The target was FliZ, a flagellar regulatory protein from Enterobacterales, possibly represented here by a single domain: MARKKSKIRTLRQYLTDFKREPHRCTCCQAKLNRVSLMLDGVAIHKEDISHLSQQLNDEEWHTLQTTRLKVLCRFCRELHTPPLPVFFDLVGFQRYLLVDLSMKPSSVREYITRLRRIDMLLVTLNIDIPQLDVAQIKGILAEHYSKQSFSNAGPALNQYADYVTECLASDIAAVKACFYVKG

The starting design was a 71-residue minibinder: MSEEQRQLQEDLLEKIELAEKAIPATEEERETIESYKKFIEEALEKDEEISKLILHWIRMYFKKLADKMNQ

Modelled complex:
């Protein structure tokens, strides 16, 4: 009886073929024309892939693919890649909107983008921690935004306040989980 | 301040104290942690509310510290 040999290929070869397959973003479920990857929580770019010479058989590749590799759209990879937003927990907020509220992905992107812009403004203005309050942030926005931009930003900021309220109403276990395992 | 809000602030202070014991920290990080503890303690003493956004922002700082430890 002829024994089948395990095919051994480089991680580069496996990833190259993998990227040609159809994929959905693991965060927002969008169908992907262009695949962005994270391995062990670190973004992998095209130039990084060319240097991945580790050899794997198919079983080792399957394990790596299912346990260490994350497939993302460009938007979600950017959101998950350090440096993260300074003032807003946008990774956690995205999950809350998509999973807990079952919001339409396009609406989630709009809310995240609005808060990212607010975060950048607050960084630019060198805002102190005691000013991180919904009413004070809205006051700042009223001085810097058009009426339309202000009107669009309000609902996202209010929804973020709801998210934060739910996070804080959780329990002591949430802090322990934060210190041992990134959610 | 409401009893619910006071409980949120007390819970966060307790979580910070647990994190302080569990996470090795640089001198700068220890100074930052101490400033957050003092901020919450003083607010509790004065019966003053801390914005929930600030409380969560402090919570995120410890998430960042935990992520660094797990790398």
């Amino acid at each position: 009886m002829a024994r089948k040999k395990s095919k051994i290929r480089t991680l580069r070869q496996y990833l190259t073929d993998f990227k040609r397959e159809p994929h959905r973003c693991t965060c927002c479920q969008a169908k992907l024309n262009r695949v962005s990857l994270m391995l062990d929580g670190v973004a992998i770019h095209k130039e990084d892939i060319s240097h991945l010479s580790q050899q794997l058989n198919d079983e080792e590749w399957h394990t790596l693919q299912t346990t260490r590799l994350k497939v993302l759209c460009r938007f979600c990879r950017e959101l998950h890649t350090p440096p993260l937003p300074v003032f807003f927990d946008l990774v956690g907020f995205q999950r809350y909107l998509l999973v807990d509220l079952s919001m339409k992905p396009s609406s989630v992107r709009e809310y995240i983008t609005r808060l990212r812009r607010i975060d950048m403004l607050l960084v630019t203005l060198n805002i102190d921690i005691p000013q991180l309050d919904v009413a004070q942030i809205k006051g700042i926005l009223a001085e810097h935004y058009s009426k339309q931009s202000f009107s669009n930003a309000g609902p996202a900021l209010n929804q973020y306040a709801d998210y934060v309220t739910e996070c804080l109403a959780s329990d002591i276990a949430a802090v322990k989980a934060c210190f041992y395992v990134k959610g | 301040m409401s009893e619910e809000q006071r409980q949120l602030q007390e819970d966060l202070l307790e979580k910070i104290e647990l994190a302080e014991k569990a996470i090795p920290a640089t001198e700068e990080e220890r100074e930052t942690i101490e400033s957050y503890k003092k901020f919450i303690e003083e607010a509790l003493e004065k019966d003053e509310e801390i914005s929930k956004l600030i409380l969560h922002w402090i919570r995120m700082y410890f998430k960042k510290l935990a992520d660094k430890m797990n790398q």

The site was largely hydrophobic. Binder helix 1 lay along the target stretch from L168 to F179, while helix 3 touched that stretch and also reached target V86 to D89, I129 to V134, and Y160 to T165. Every structure was predicted, and every effect rests on a computed assessment of the interface rather than a measurement. Each round mutated the parent sequence, meaning the best design so far.

## Round 1: L8F and L53Y

Together, L8F and L53Y were predicted to be severely damaging. Binder L8 had rested against target L168, and binder L53 among target L132, V134, Y160 and A161. The variant could not be placed reliably. One or both new side chains may have fitted poorly, and neither was kept.

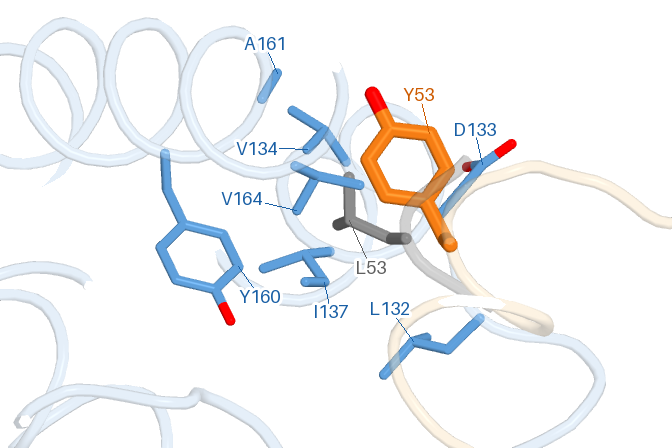
L53Y is shown with target L132, V134, Y160 and A161, with the old side chain gray, the new one orange and target residues blue. Only one of the repeated predictions is pictured each time, with dashes for its possible hydrogen bonds; some don't hold up in repeat predictions, and the text doesn't count them.

## Round 2: I54W and A66W

Predicted binding was weaker with I54W and A66W, so the parent sequence stayed. These helix 3 positions had touched separate patches: target I129, P130 and L132 for I54, and target F179 for A66. Tryptophan may have been too bulky at either, although no dependable pose emerged to show it.

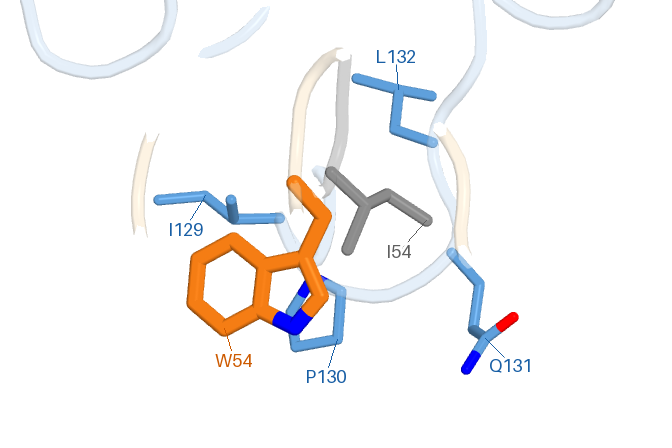
I54W is shown beside target I129, P130 and L132.

## Round 3: S51A and K52I

The pair S51A and K52I was computed to be highly unfavorable and was dropped. Binder loop residue S51 had hydrogen-bonded to the backbone of target L132, while neighboring K52 lay against target T165 and L168. Losing the hydroxyl or placing a β-branched residue at the start of helix 3 might have disturbed this junction, but the variant's placement was uncertain.

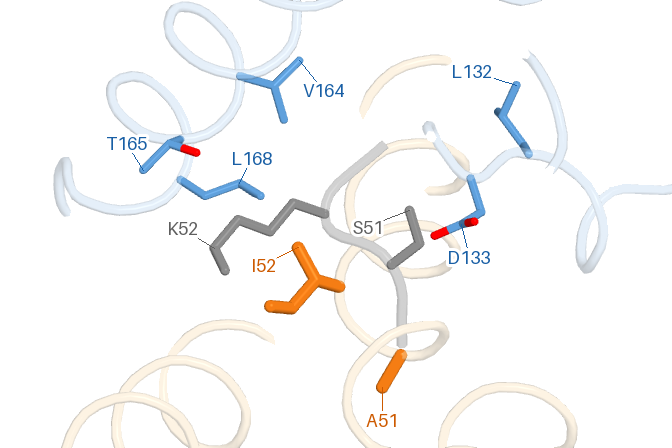
S51A and K52I are overlaid on the earlier pose near target L132, D133, T165 and L168.

## Round 4: K15L

With K15L, predicted binding was much stronger. The lysine in binder helix 1 had touched target V175, whereas leucine reached I172, V175, K176 and F179. A nonpolar side chain probably suited this hydrophobic patch, and it may also have relieved repulsion from target K176.

The binder shifted, bringing its D11 into a salt bridge with target K176 and breaking the hydrogen bond from its S51. K15L was carried forward.

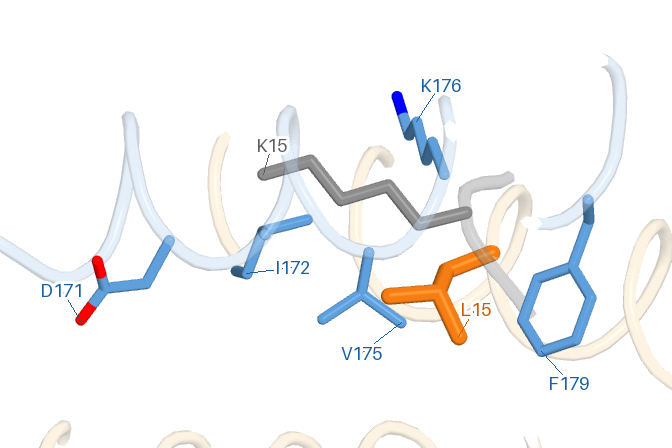
K15L is shown among target I172, V175, K176 and F179.

## Round 5: E14Y, K52S and H56I

Combining E14Y, K52S and H56I was predicted to be very damaging, leaving the parent sequence unchanged. Binder E14 had formed a salt bridge with target K176, binder K52 had touched target T165 and L168, and binder H56 had hydrogen-bonded to target Y160. The replacements could preserve neither polar interaction, a plausible cost, though no reliable complex was obtained.

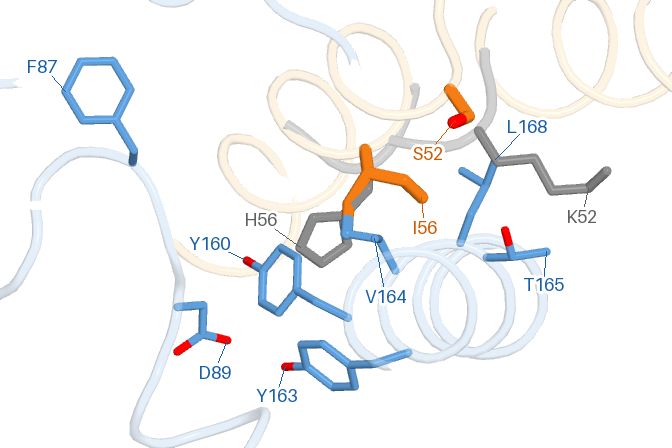
H56I and K52S are shown near target Y160, V164, T165 and L168.

## Round 6: I23M

I23M was predicted to be tolerated, but offered no gain and was not kept. The binder's loop isoleucine had leaned on target F179, which methionine only grazed. This suggested that close packing from position 23 contributed little.

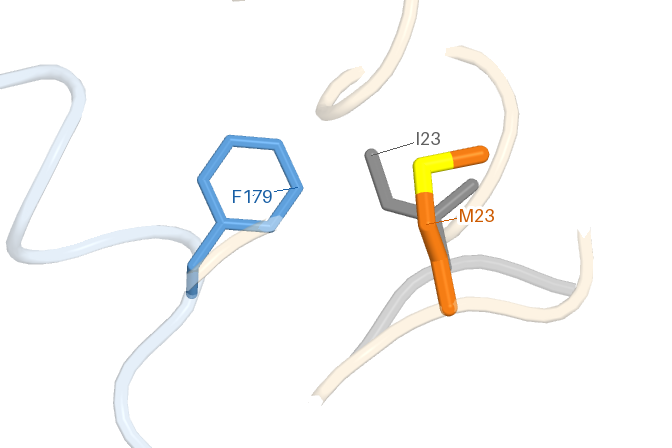
I23M is shown next to target F179.

## Round 7: L12I, K52W and K63A

The combination of L12I, K52W and K63A was computed to be favorable, and all three entered the parent sequence. Binder I12 settled against target I172, which leucine had scarcely reached. Binder W52 retained lysine's contacts with target T165 and L168, while binder A63 largely withdrew from target V175.

Elsewhere, binder H56 gained contact with target Y163, and binder L15 lost target I172. Closer packing at position 12 may have helped, but no mutation was tested alone.

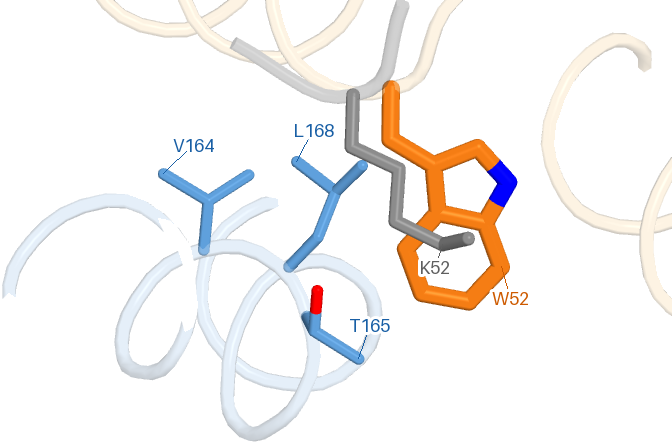
K52W is shown with target V164, T165 and L168.

## Round 8: L8I, L18F and I23W

Predicted binding became far weaker with L8I, L18F and I23W, and the set was discarded. Binder I8 kept target L168 but exchanged A169 for I172. Binder F18 met target K176 and Y180 as leucine had, and binder W23 only brushed target F179. The salt bridge between binder R59 and target D89 also disappeared, so the cost may have arisen partly away from the mutated positions.

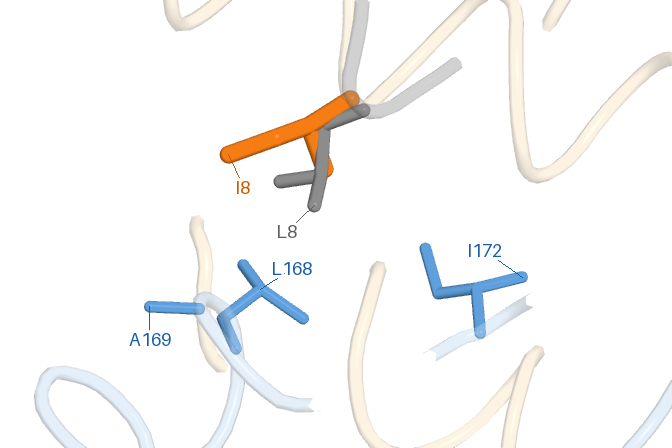
L8I is shown beside target L168, A169 and I172.

## Round 9: A19M and H56F

A19M with H56F was computed to be strongly unfavorable and was not retained. Binder A19 had touched target F179, while binder H56 had hydrogen-bonded to target Y160 and contacted Y163 and V164. Phenylalanine offered a ring without histidine's polar nitrogens, and methionine needed more room than alanine. Either could have mattered, but there was no trustworthy pose to examine.

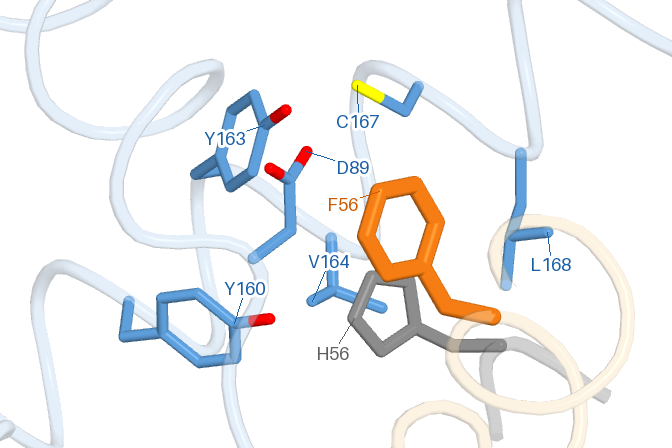
H56F is shown among target D89, Y160, Y163 and V164.

## Round 10: K64D

K64D left predicted binding essentially unchanged and was not adopted. The helix 3 lysine had only skimmed target P85 and V86, and aspartate made no lasting contact. This position was probably too peripheral for the charge reversal to matter.

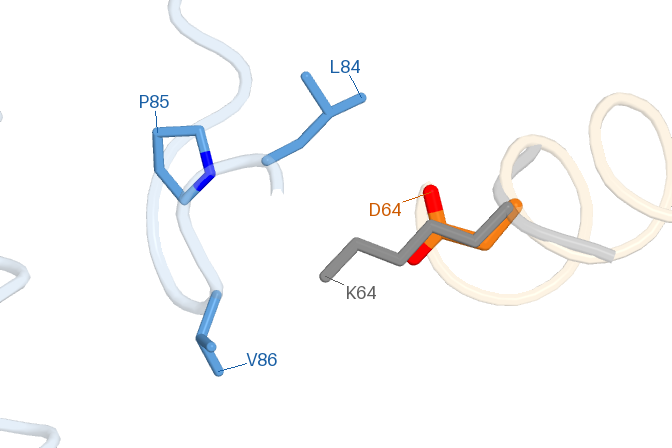
K64D is shown near target L84, P85 and V86.

## Round 11: W52K and I54A

Together, W52K and I54A were computed to be neutral, and the parent sequence stood. Binder K52 kept target L168 but lost T165, and binder A54 gave up isoleucine's contact with target P130. Neither large hydrophobic side chain seemed essential, although a new contact between binder L53 and target Y160 may have compensated.

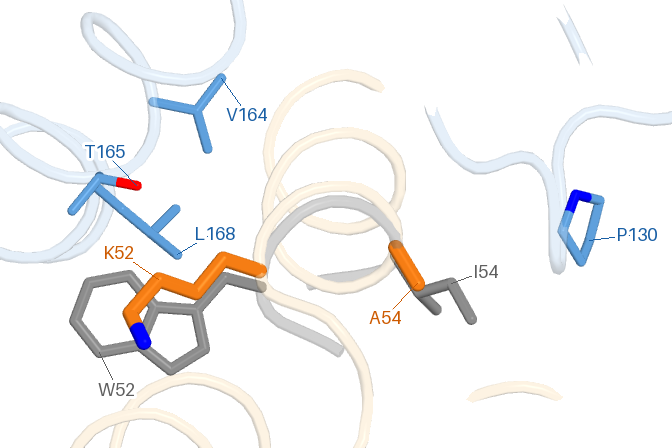
W52K and I54A are shown with target P130, T165 and L168.

## Round 12: A22M, L53F and A66V

A22M, L53F and A66V were predicted to be tolerated as a group, without an advantage to carry forward. Binder L53 had touched target D133, whereas phenylalanine also reached F88, L132, I137, Y160 and V164. Binder positions 22 and 66 stayed against target F179.

Meanwhile, binder W57 lost its hydrogen bond to the target F87 backbone, and binder A19 left target F179, perhaps offsetting the added packing. An aromatic ring at position 53 was therefore unlikely to explain round 1 by itself.

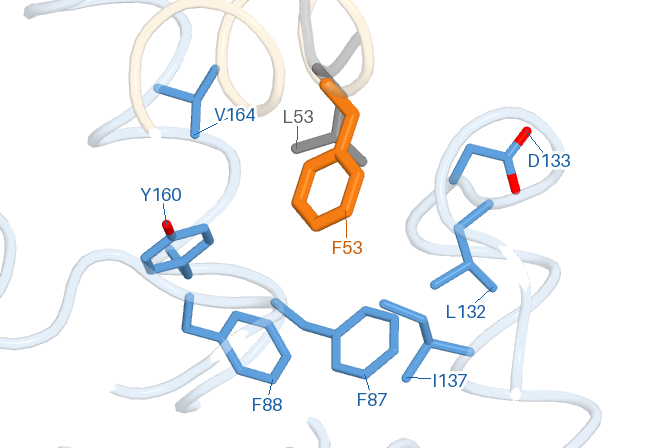
L53F is shown among target F88, L132, D133, I137, Y160 and V164.

## Round 13: D11K, E14Q and R59K

Introducing D11K, E14Q and R59K made predicted binding much weaker, and none was kept. Binder D11 and E14 had both formed salt bridges with target K176. Binder R59 had paired with target D89 while lying against D171, I172 and V175. Reversing one negative charge and neutralizing the other probably made helix 1 less suited to target K176, and lysine may have replaced arginine poorly. The new contacts could not be established.

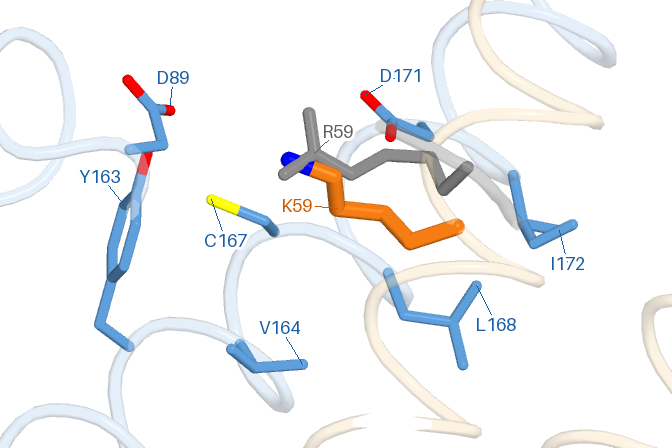
R59K is shown near target D89, D171 and I172.

## Round 14: L8N, E14D and I54T

The set L8N, E14D and I54T was computed to be neutral and was left aside. Binder N8 retained target L168 but lost A169, while binder T54 left target P130 and just grazed Q131. Binder D14 preserved the salt bridge to target K176, suggesting that charge mattered more there than length.

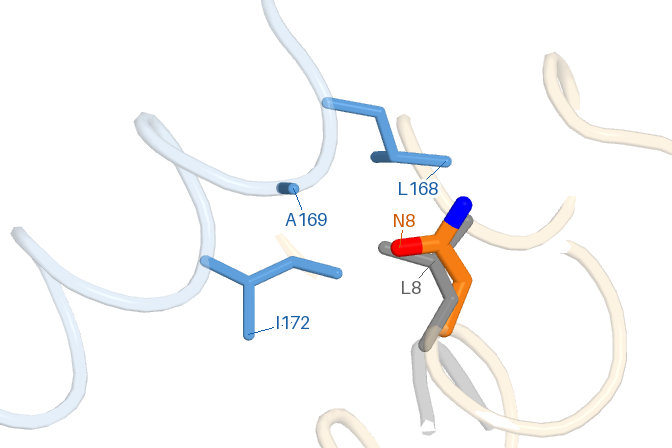
L8N is shown beside target L168, A169 and I172.

## Round 15: W52K and W57Y

W52K with W57Y was predicted to be advantageous, and both were adopted. In helix 3, Y57 lost tryptophan's hydrogen bond to the target F87 backbone, but nestled against V86 and F87 while retaining I129 and L132. Binder K52 kept target L168 without T165, and binder S51 regained its hydrogen bond to target L132.

W52K had been part of a neutral pair in round 11, which hinted that the smaller ring at position 57 helped, without isolating its effect.

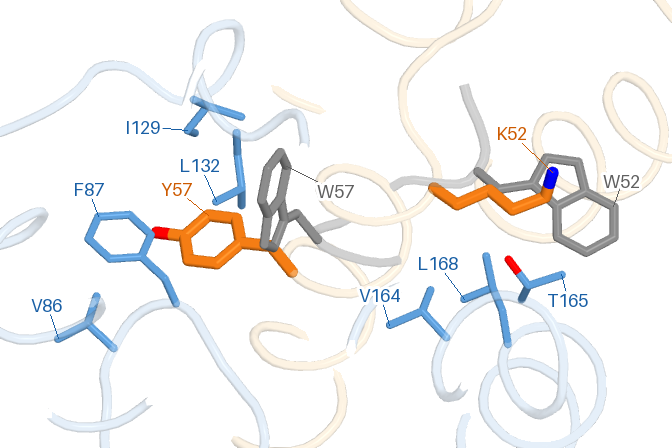
W57Y and W52K are shown with target V86, F87, I129, L132 and L168.

## The resulting design

The round 15 variant ranked best overall, with predicted binding far stronger than at the start. It carried L12I, K15L, W57Y and K63A: MSEEQRQLQEDILELIELAEKAIPATEEERETIESYKKFIEEALEKDEEISKLILHYIRMYFAKLADKMNQ

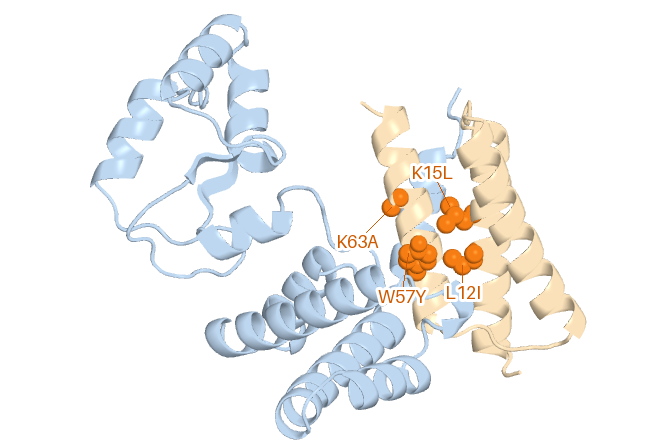
The whole complex is shown with the target pale blue, the binder pale orange and side chains that differ from the start as orange spheres.

The predictions favored a binder helix 1 with nonpolar side chains facing target I172, V175 and F179. Leucine at position 15 had the clearest support, accompanied by isoleucine at 12 and acidic residues at 11 and 14 to pair with target K176. Around helix 3, they favored serine at 51 near the target L132 backbone, leucine or phenylalanine at 53, hydrogen-bonding histidine at 56, tyrosine at 57, and arginine at 59 facing target D89. Binder position 64 accepted a charge reversal, and 54 accepted smaller residues.

The predictions argued against lysine at 15, and against combinations that removed the acidic residues at 11 or 14, made 56 nonpolar, or placed tryptophan at both 54 and 66. Apart from position 15, these preferences rested mainly on grouped mutations and remained tentative for individual residues.